Biochemist: Which surface does the binder cover on our target, a DinB-like domain-containing protein from an Acidobacteriota bacterium?

The target sequence is: MGVGDVHPTTKQIRDAIANSTDGLSEQQFRLHPDGKWDAAGILEHLALTFGTTASLFHKILREGRPLATSPTLRHRAAQLFVLTFGYIPSGTKSPKRVEPTGISGREARELIFANLEKMELAFAECEKLFGDEVKIADHPVLGPIRLSGWRKFHLLHTRHHMKQIDELTATYASATSDIAAAS

The 64-residue minibinder starts as: MSGLSPIERFYRRLLERAKTDPEAADVAEFFAGIFHDPEDREQLERALDAEELDEVWDELFGNQ

Structural biologist: It covers a largely nonpolar helical stretch of the target, from Leu73 to Phe85, and the following loop, from Tyr87 to Gly91. All structures and binding changes here are computed predictions, not laboratory measurements.

Biochemist: With the starting design as the current lead, which way would L60E move binding?

Structural biologist: Sharply downward, the prediction says. The binder's Leu60, in helix 4, rests against the target's Leu73, Arg76, Ala77 and Leu80. The mutant has no reliable docked position, probably because burying a carboxylate in this greasy patch is costly.

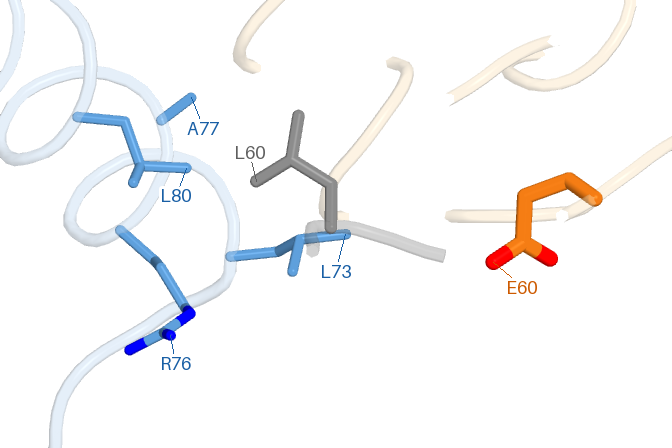
L60E overlaid on the earlier pose by target Leu73, Arg76, Ala77 and Leu80, with the old side chain gray, the new orange and target residues blue. Dashes in these pictures mark polar contacts in a single prediction; the description keeps to bonds found in a majority of the models.

Biochemist: Is binding preserved in the F31H/Q43R mutant?

Structural biologist: No, predicted binding is reduced. Phe31, in binder helix 2, touches the target's Phe81, while Gln43, in helix 3, lies against target Tyr87 and hydrogen-bonds to the Ile88 backbone. The mutant's placement is uncertain, and either the more polar ring or the added charge could be responsible.

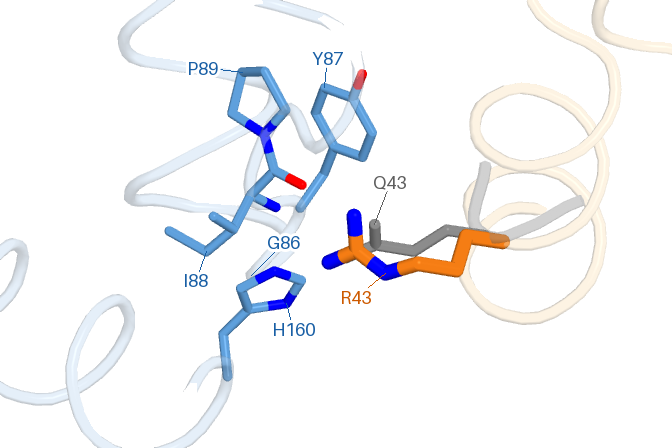
Q43R overlaid on the earlier pose, near target Tyr87, Ile88 and His160.

Biochemist: Would L60I compromise the binder's hold?

Structural biologist: Yes, the predicted hold weakens, and no dependable pose replaces the leucine's fit. Isoleucine is just as greasy but branches next to the backbone, which may suit both the helix and the patch around target Ala77 less well.

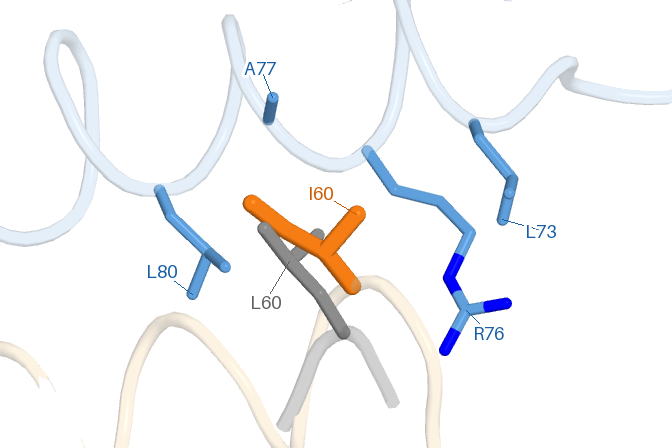
L60I beside target Leu73, Arg76, Ala77 and Leu80.

Biochemist: Any binding penalty from E52Y?

Structural biologist: None predicted, and no bonus, so it isn't kept. In binder helix 4, tyrosine retains the glutamate's contact with target Phe85 and adds a hydrogen bond to the Leu80 backbone. Other contacts come and go, with binder Phe10 leaving target Phe81, so gains and losses may cancel.

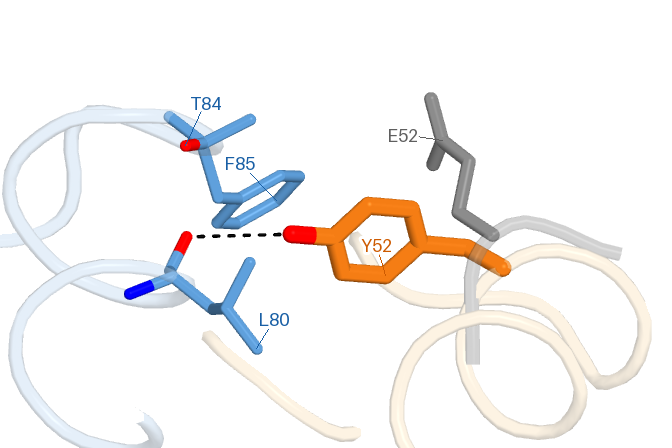
E52Y with target Leu80, Thr84 and Phe85.

Biochemist: Should I expect L60M to leave binding intact, or change it?

Structural biologist: Leave it intact, by the prediction, and the lead stays. Methionine still reaches the target's Leu73 and Ala77, though not Arg76 or Leu80, and binder Phe31 now meets Ala77 too. A long, flexible, nonpolar chain seems an adequate substitute for leucine.

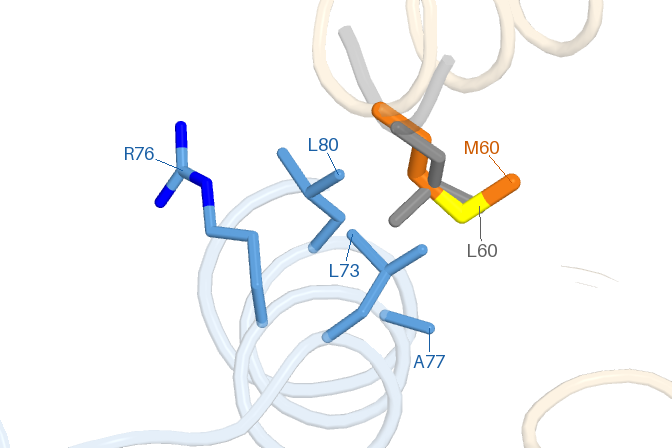
L60M among target Leu73, Arg76, Ala77 and Leu80.

Biochemist: If the current lead acquires F10D/L53N, where does binding go?

Structural biologist: Far downward in the model. The binder's Phe10, in helix 1, and Leu53, in helix 4, both press on target Phe81, and the mutant finds no convincing pose. Polar replacements plausibly spoil that ring's nonpolar surroundings, or the binder's own core, though their effects can't be separated.

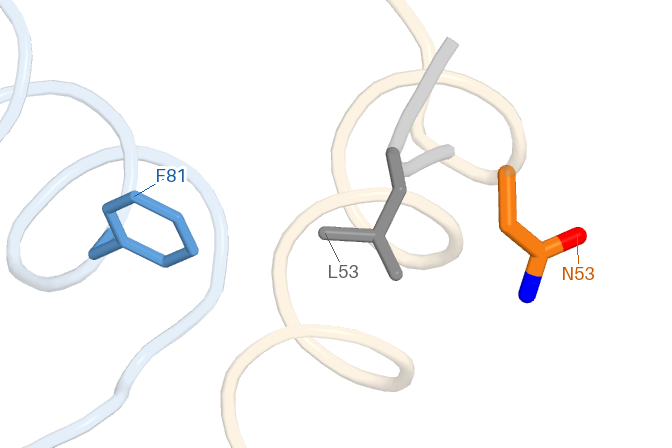
L53N overlaid on the earlier pose beside target Phe81.

Biochemist: Does binding survive E59S?

Structural biologist: Yes, it is predicted to be essentially preserved, and the lead is unchanged. Glu59, in binder helix 4, forms a salt bridge with target Arg76 and touches Leu80. Serine offers only a hydrogen bond to Arg76, so the charge pair appears dispensable.

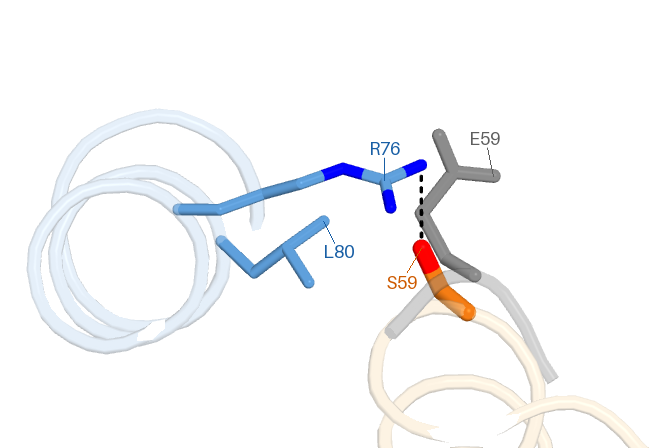
E59S near target Arg76 and Leu80.

Biochemist: Is D26Y/E39D likely to loosen the grip?

Structural biologist: Yes, severely, according to the prediction. Asp26, in binder helix 2, sits against target Arg74, and Glu39, in helix 3, forms a salt bridge with target Lys36. The mutant can't be placed with confidence. Trading an acid for a bulky ring beside arginine could hurt, as could shortening the acid that reaches lysine.

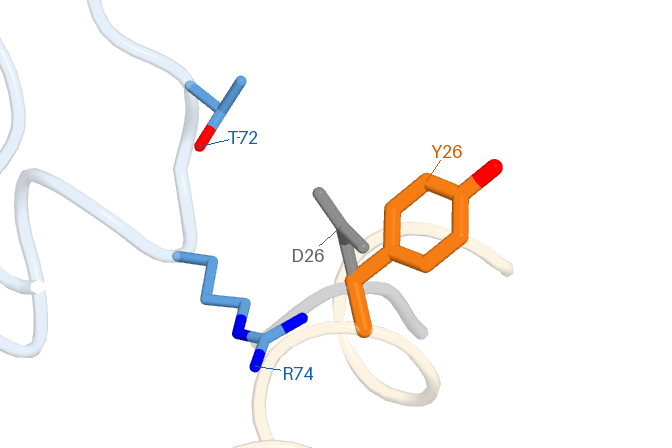
D26Y near target Thr72 and Arg74.

Biochemist: Is there a cost to L60P?

Structural biologist: Yes, a heavy predicted penalty, with no trustworthy pose. Proline lacks the backbone amide hydrogen a helix needs, so it probably distorts binder helix 4 while giving up leucine's reach toward target Leu73 and Leu80.

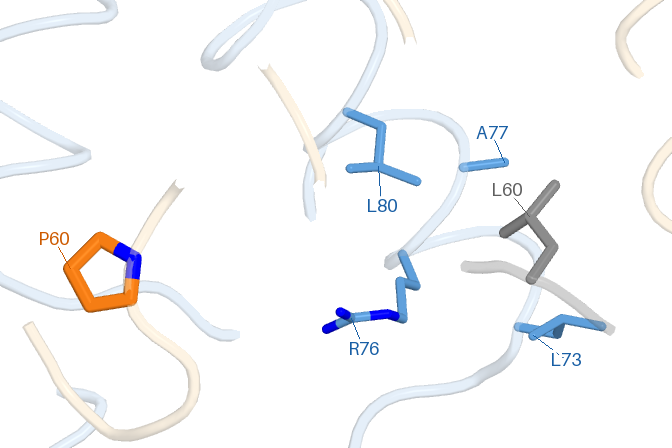
L60P overlaid on the earlier pose by target Leu73, Arg76, Ala77 and Leu80.

Biochemist: Would D40S/V56I change binding or leave it alone?

Structural biologist: Change it greatly for the better, as predicted, and this mutant becomes the current lead. Asp40, in binder helix 3, lies along the target loop, hydrogen-bonding to Tyr87, Ser90 and Gly91. Serine keeps a lighter attachment, bonding to Tyr87 through its own backbone and to the backbone of Gly91.

In helix 4, Ile56 keeps valine's contacts with target Phe81 and Phe85 and also reaches Leu80. Fuller nonpolar packing may help, as may removing a charge beside the loop, but neither mutation can claim the gain alone.

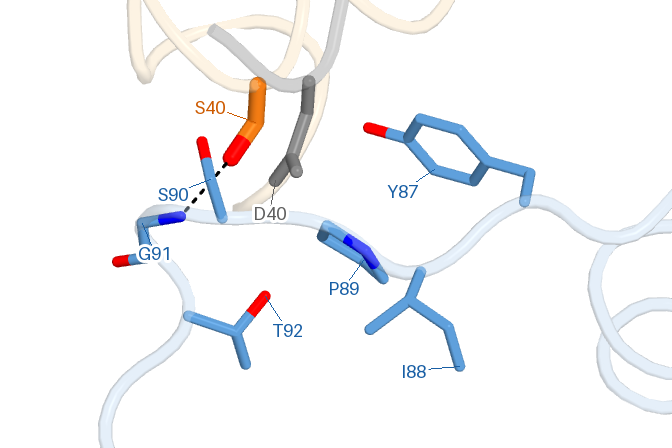
D40S along the target loop from Tyr87 to Thr92.

Biochemist: In which direction would S40D/L48M take that lead?

Structural biologist: Downward, the model suggests. The restored Asp40 regains contacts with the target's Pro89 and Ser90, while Met48, in a binder loop, touches target Phe81 and Phe85 just as leucine does. The contacts don't explain the drop. It hints that serine is preferable, but methionine could be the cause.

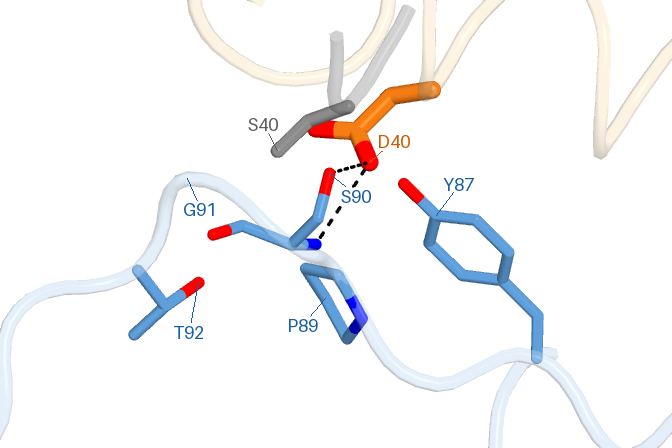
S40D beside target Tyr87, Pro89, Ser90 and Gly91.

Biochemist: Is binding maintained with L60A?

Structural biologist: No, predicted binding falls steeply and the docking becomes uncertain. Alanine suits a helix, so the likelier problem is that its methyl group can't fill the space leucine occupies between target Leu73 and Leu80.

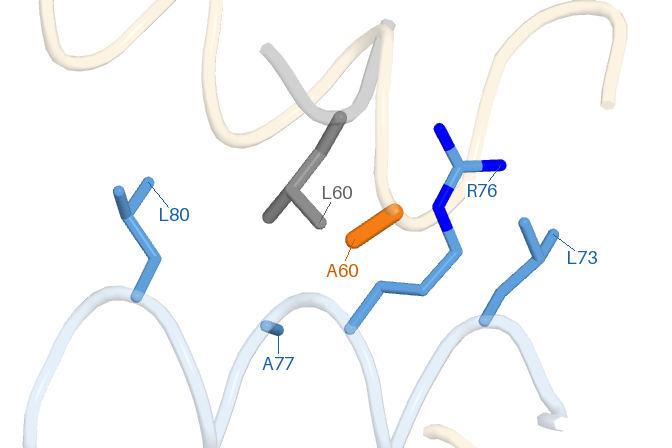
L60A facing target Leu73, Arg76, Ala77 and Leu80.

Biochemist: Would I56L weaken the hold?

Structural biologist: Yes, the computed hold is much weaker, with no settled pose. The binder's Ile56 fits against target Leu80, Phe81 and Phe85. Valine and isoleucine both branch next to the backbone and leucine branches farther out, so this site seems to select for shape.

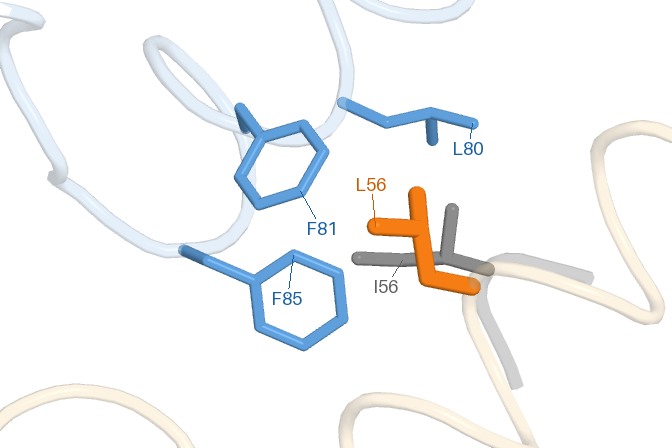
I56L with target Leu80, Phe81 and Phe85.

Biochemist: Does D37E/L53K carry a penalty?

Structural biologist: Yes, a large one is predicted, and the mutant has no credible placement. Asp37, in a binder loop, only grazes target Gly91, whereas Leu53 leans on target Phe81. I suspect the lysine's charge beside that ring, although the glutamate's effect isn't isolated.

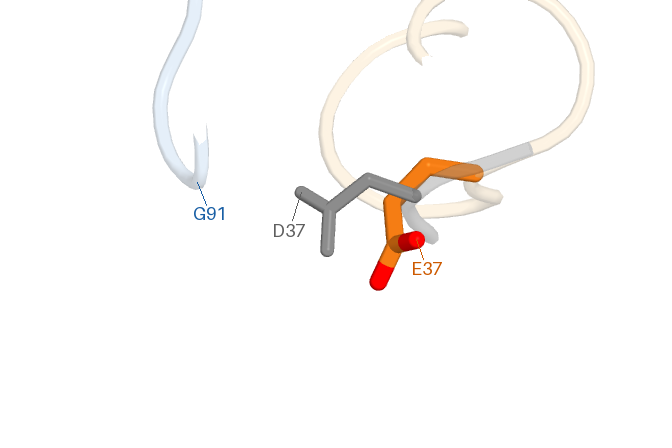
D37E near target Gly91.

Biochemist: Should F30W leave binding as it is, or alter it?

Structural biologist: Alter it, with a large predicted improvement, and the current lead now carries F30W as well. Phe30, in binder helix 2, contacts the target's Arg74 and Ala78. Tryptophan keeps those and extends to Ala77 and Phe81. The small alanines presumably leave room for the broader ring to cover more nonpolar surface.

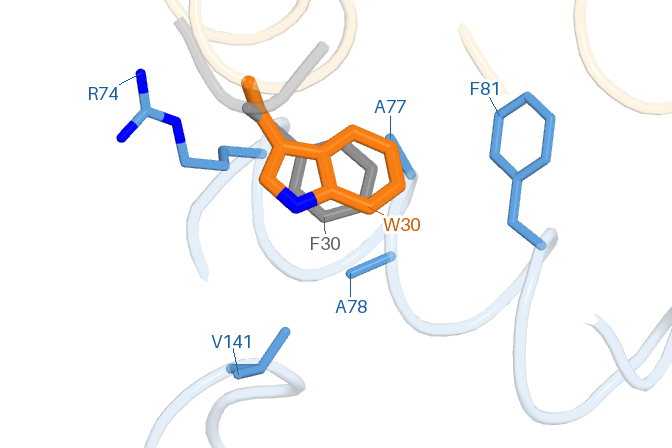
F30W against target Arg74, Ala77, Ala78 and Phe81.

Biochemist: Suppose we add I34A/L44Y. Which way does binding move?

Structural biologist: A long way down in the prediction. Ile34, in binder helix 2, covers target Tyr87 and Pro89, but alanine merely brushes Pro89. In helix 3, Tyr44 keeps leucine's partners, target Phe81 and Tyr87, while binder Trp30 loses target Ala77. A gap at one position, crowding at the other, or both may disturb the fit.

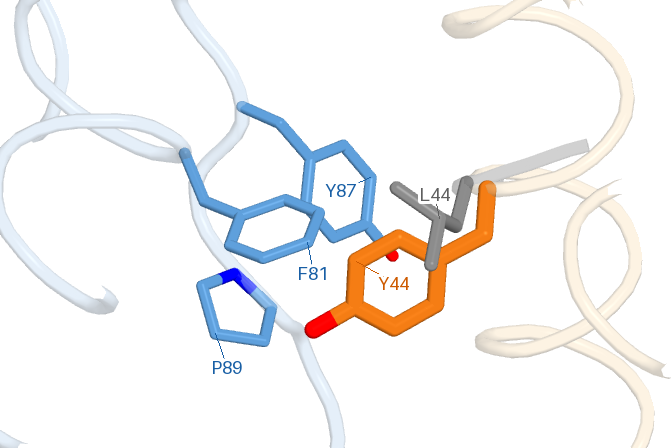
L44Y beside target Phe81, Tyr87 and Pro89.

Biochemist: Does the E39H/L60W mutant retain binding?

Structural biologist: No, modelled binding is greatly reduced. His39 makes no lasting target contact, giving up the glutamate's links to Lys36 and Ser90. Trp60 keeps target Leu73 and Ala77 but trades Arg76 and Leu80 for Phe81, and the whole binder shifts. The ring may be too bulky, though the lost salt bridge could also matter.

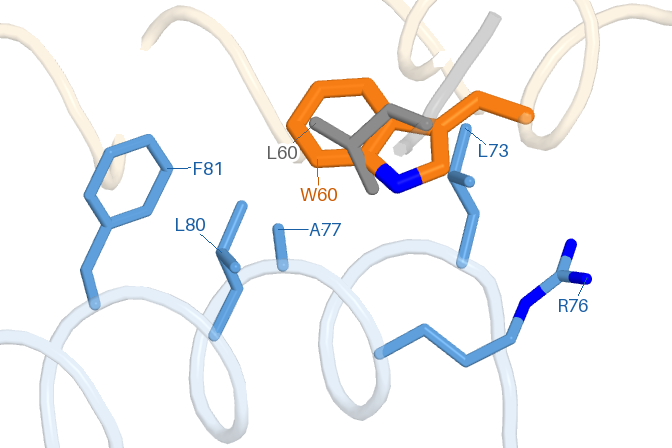
L60W among target Leu73, Arg76, Ala77, Leu80 and Phe81.

Biochemist: Would Q43D put the hold at risk?

Structural biologist: Unlikely; the predicted hold stays about the same, and the mutation isn't kept. In the current lead, Gln43 touches target Tyr87 and hydrogen-bonds to Ser90. The shorter aspartate keeps only the hydrogen bond, suggesting that this ring contact contributes little.

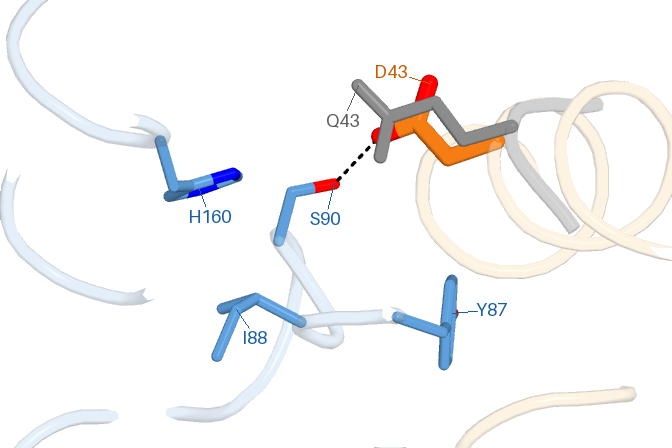
Q43D near target Tyr87, Ile88 and Ser90.

Biochemist: Which design comes out best overall?

Structural biologist: The F30W/D40S/V56I mutant, which has a confidently modelled interface and is predicted to bind far better than the start.

Its sequence is: MSGLSPIERFYRRLLERAKTDPEAADVAEWFAGIFHDPESREQLERALDAEELDEIWDELFGNQ

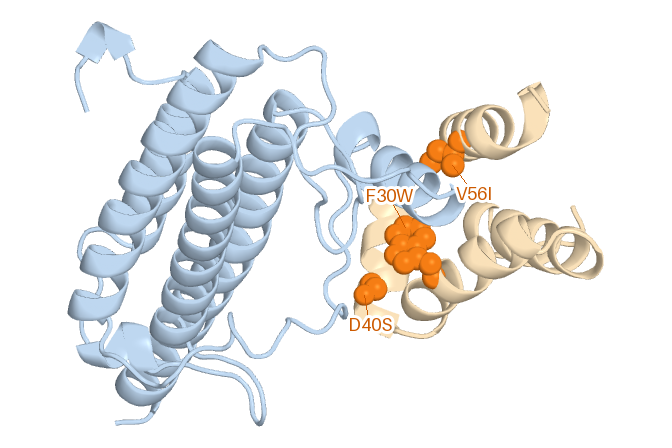
The final complex, with the target pale blue, the binder pale orange and the side chains changed from the start as orange spheres.

Biochemist: So what does this target want from a binder?

Structural biologist: The predictions favor closely fitted nonpolar side chains along the target's helix. At binder position 30, that means tryptophan over the target's alanines. Position 56 favors branching near the backbone, with isoleucine in the best design, and position 60 needs leucine or methionine. The binder's Phe10, Phe31, Leu44, Leu48 and Leu53 surround target Phe81, and Ile34 covers target Tyr87 and Pro89, though these were changed only in pairs.

Polar positions seem more forgiving, since binder residues 43, 52 and 59 each tolerate a substitution. The best design has a small serine at 40 against the target loop and keeps Asp26 and Glu39 beside target Arg74 and Lys36. The predictions argue against leucine at 56, against glutamate, proline, alanine or isoleucine at 60, and, less certainly, against tryptophan at 60 or polar groups around target Phe81.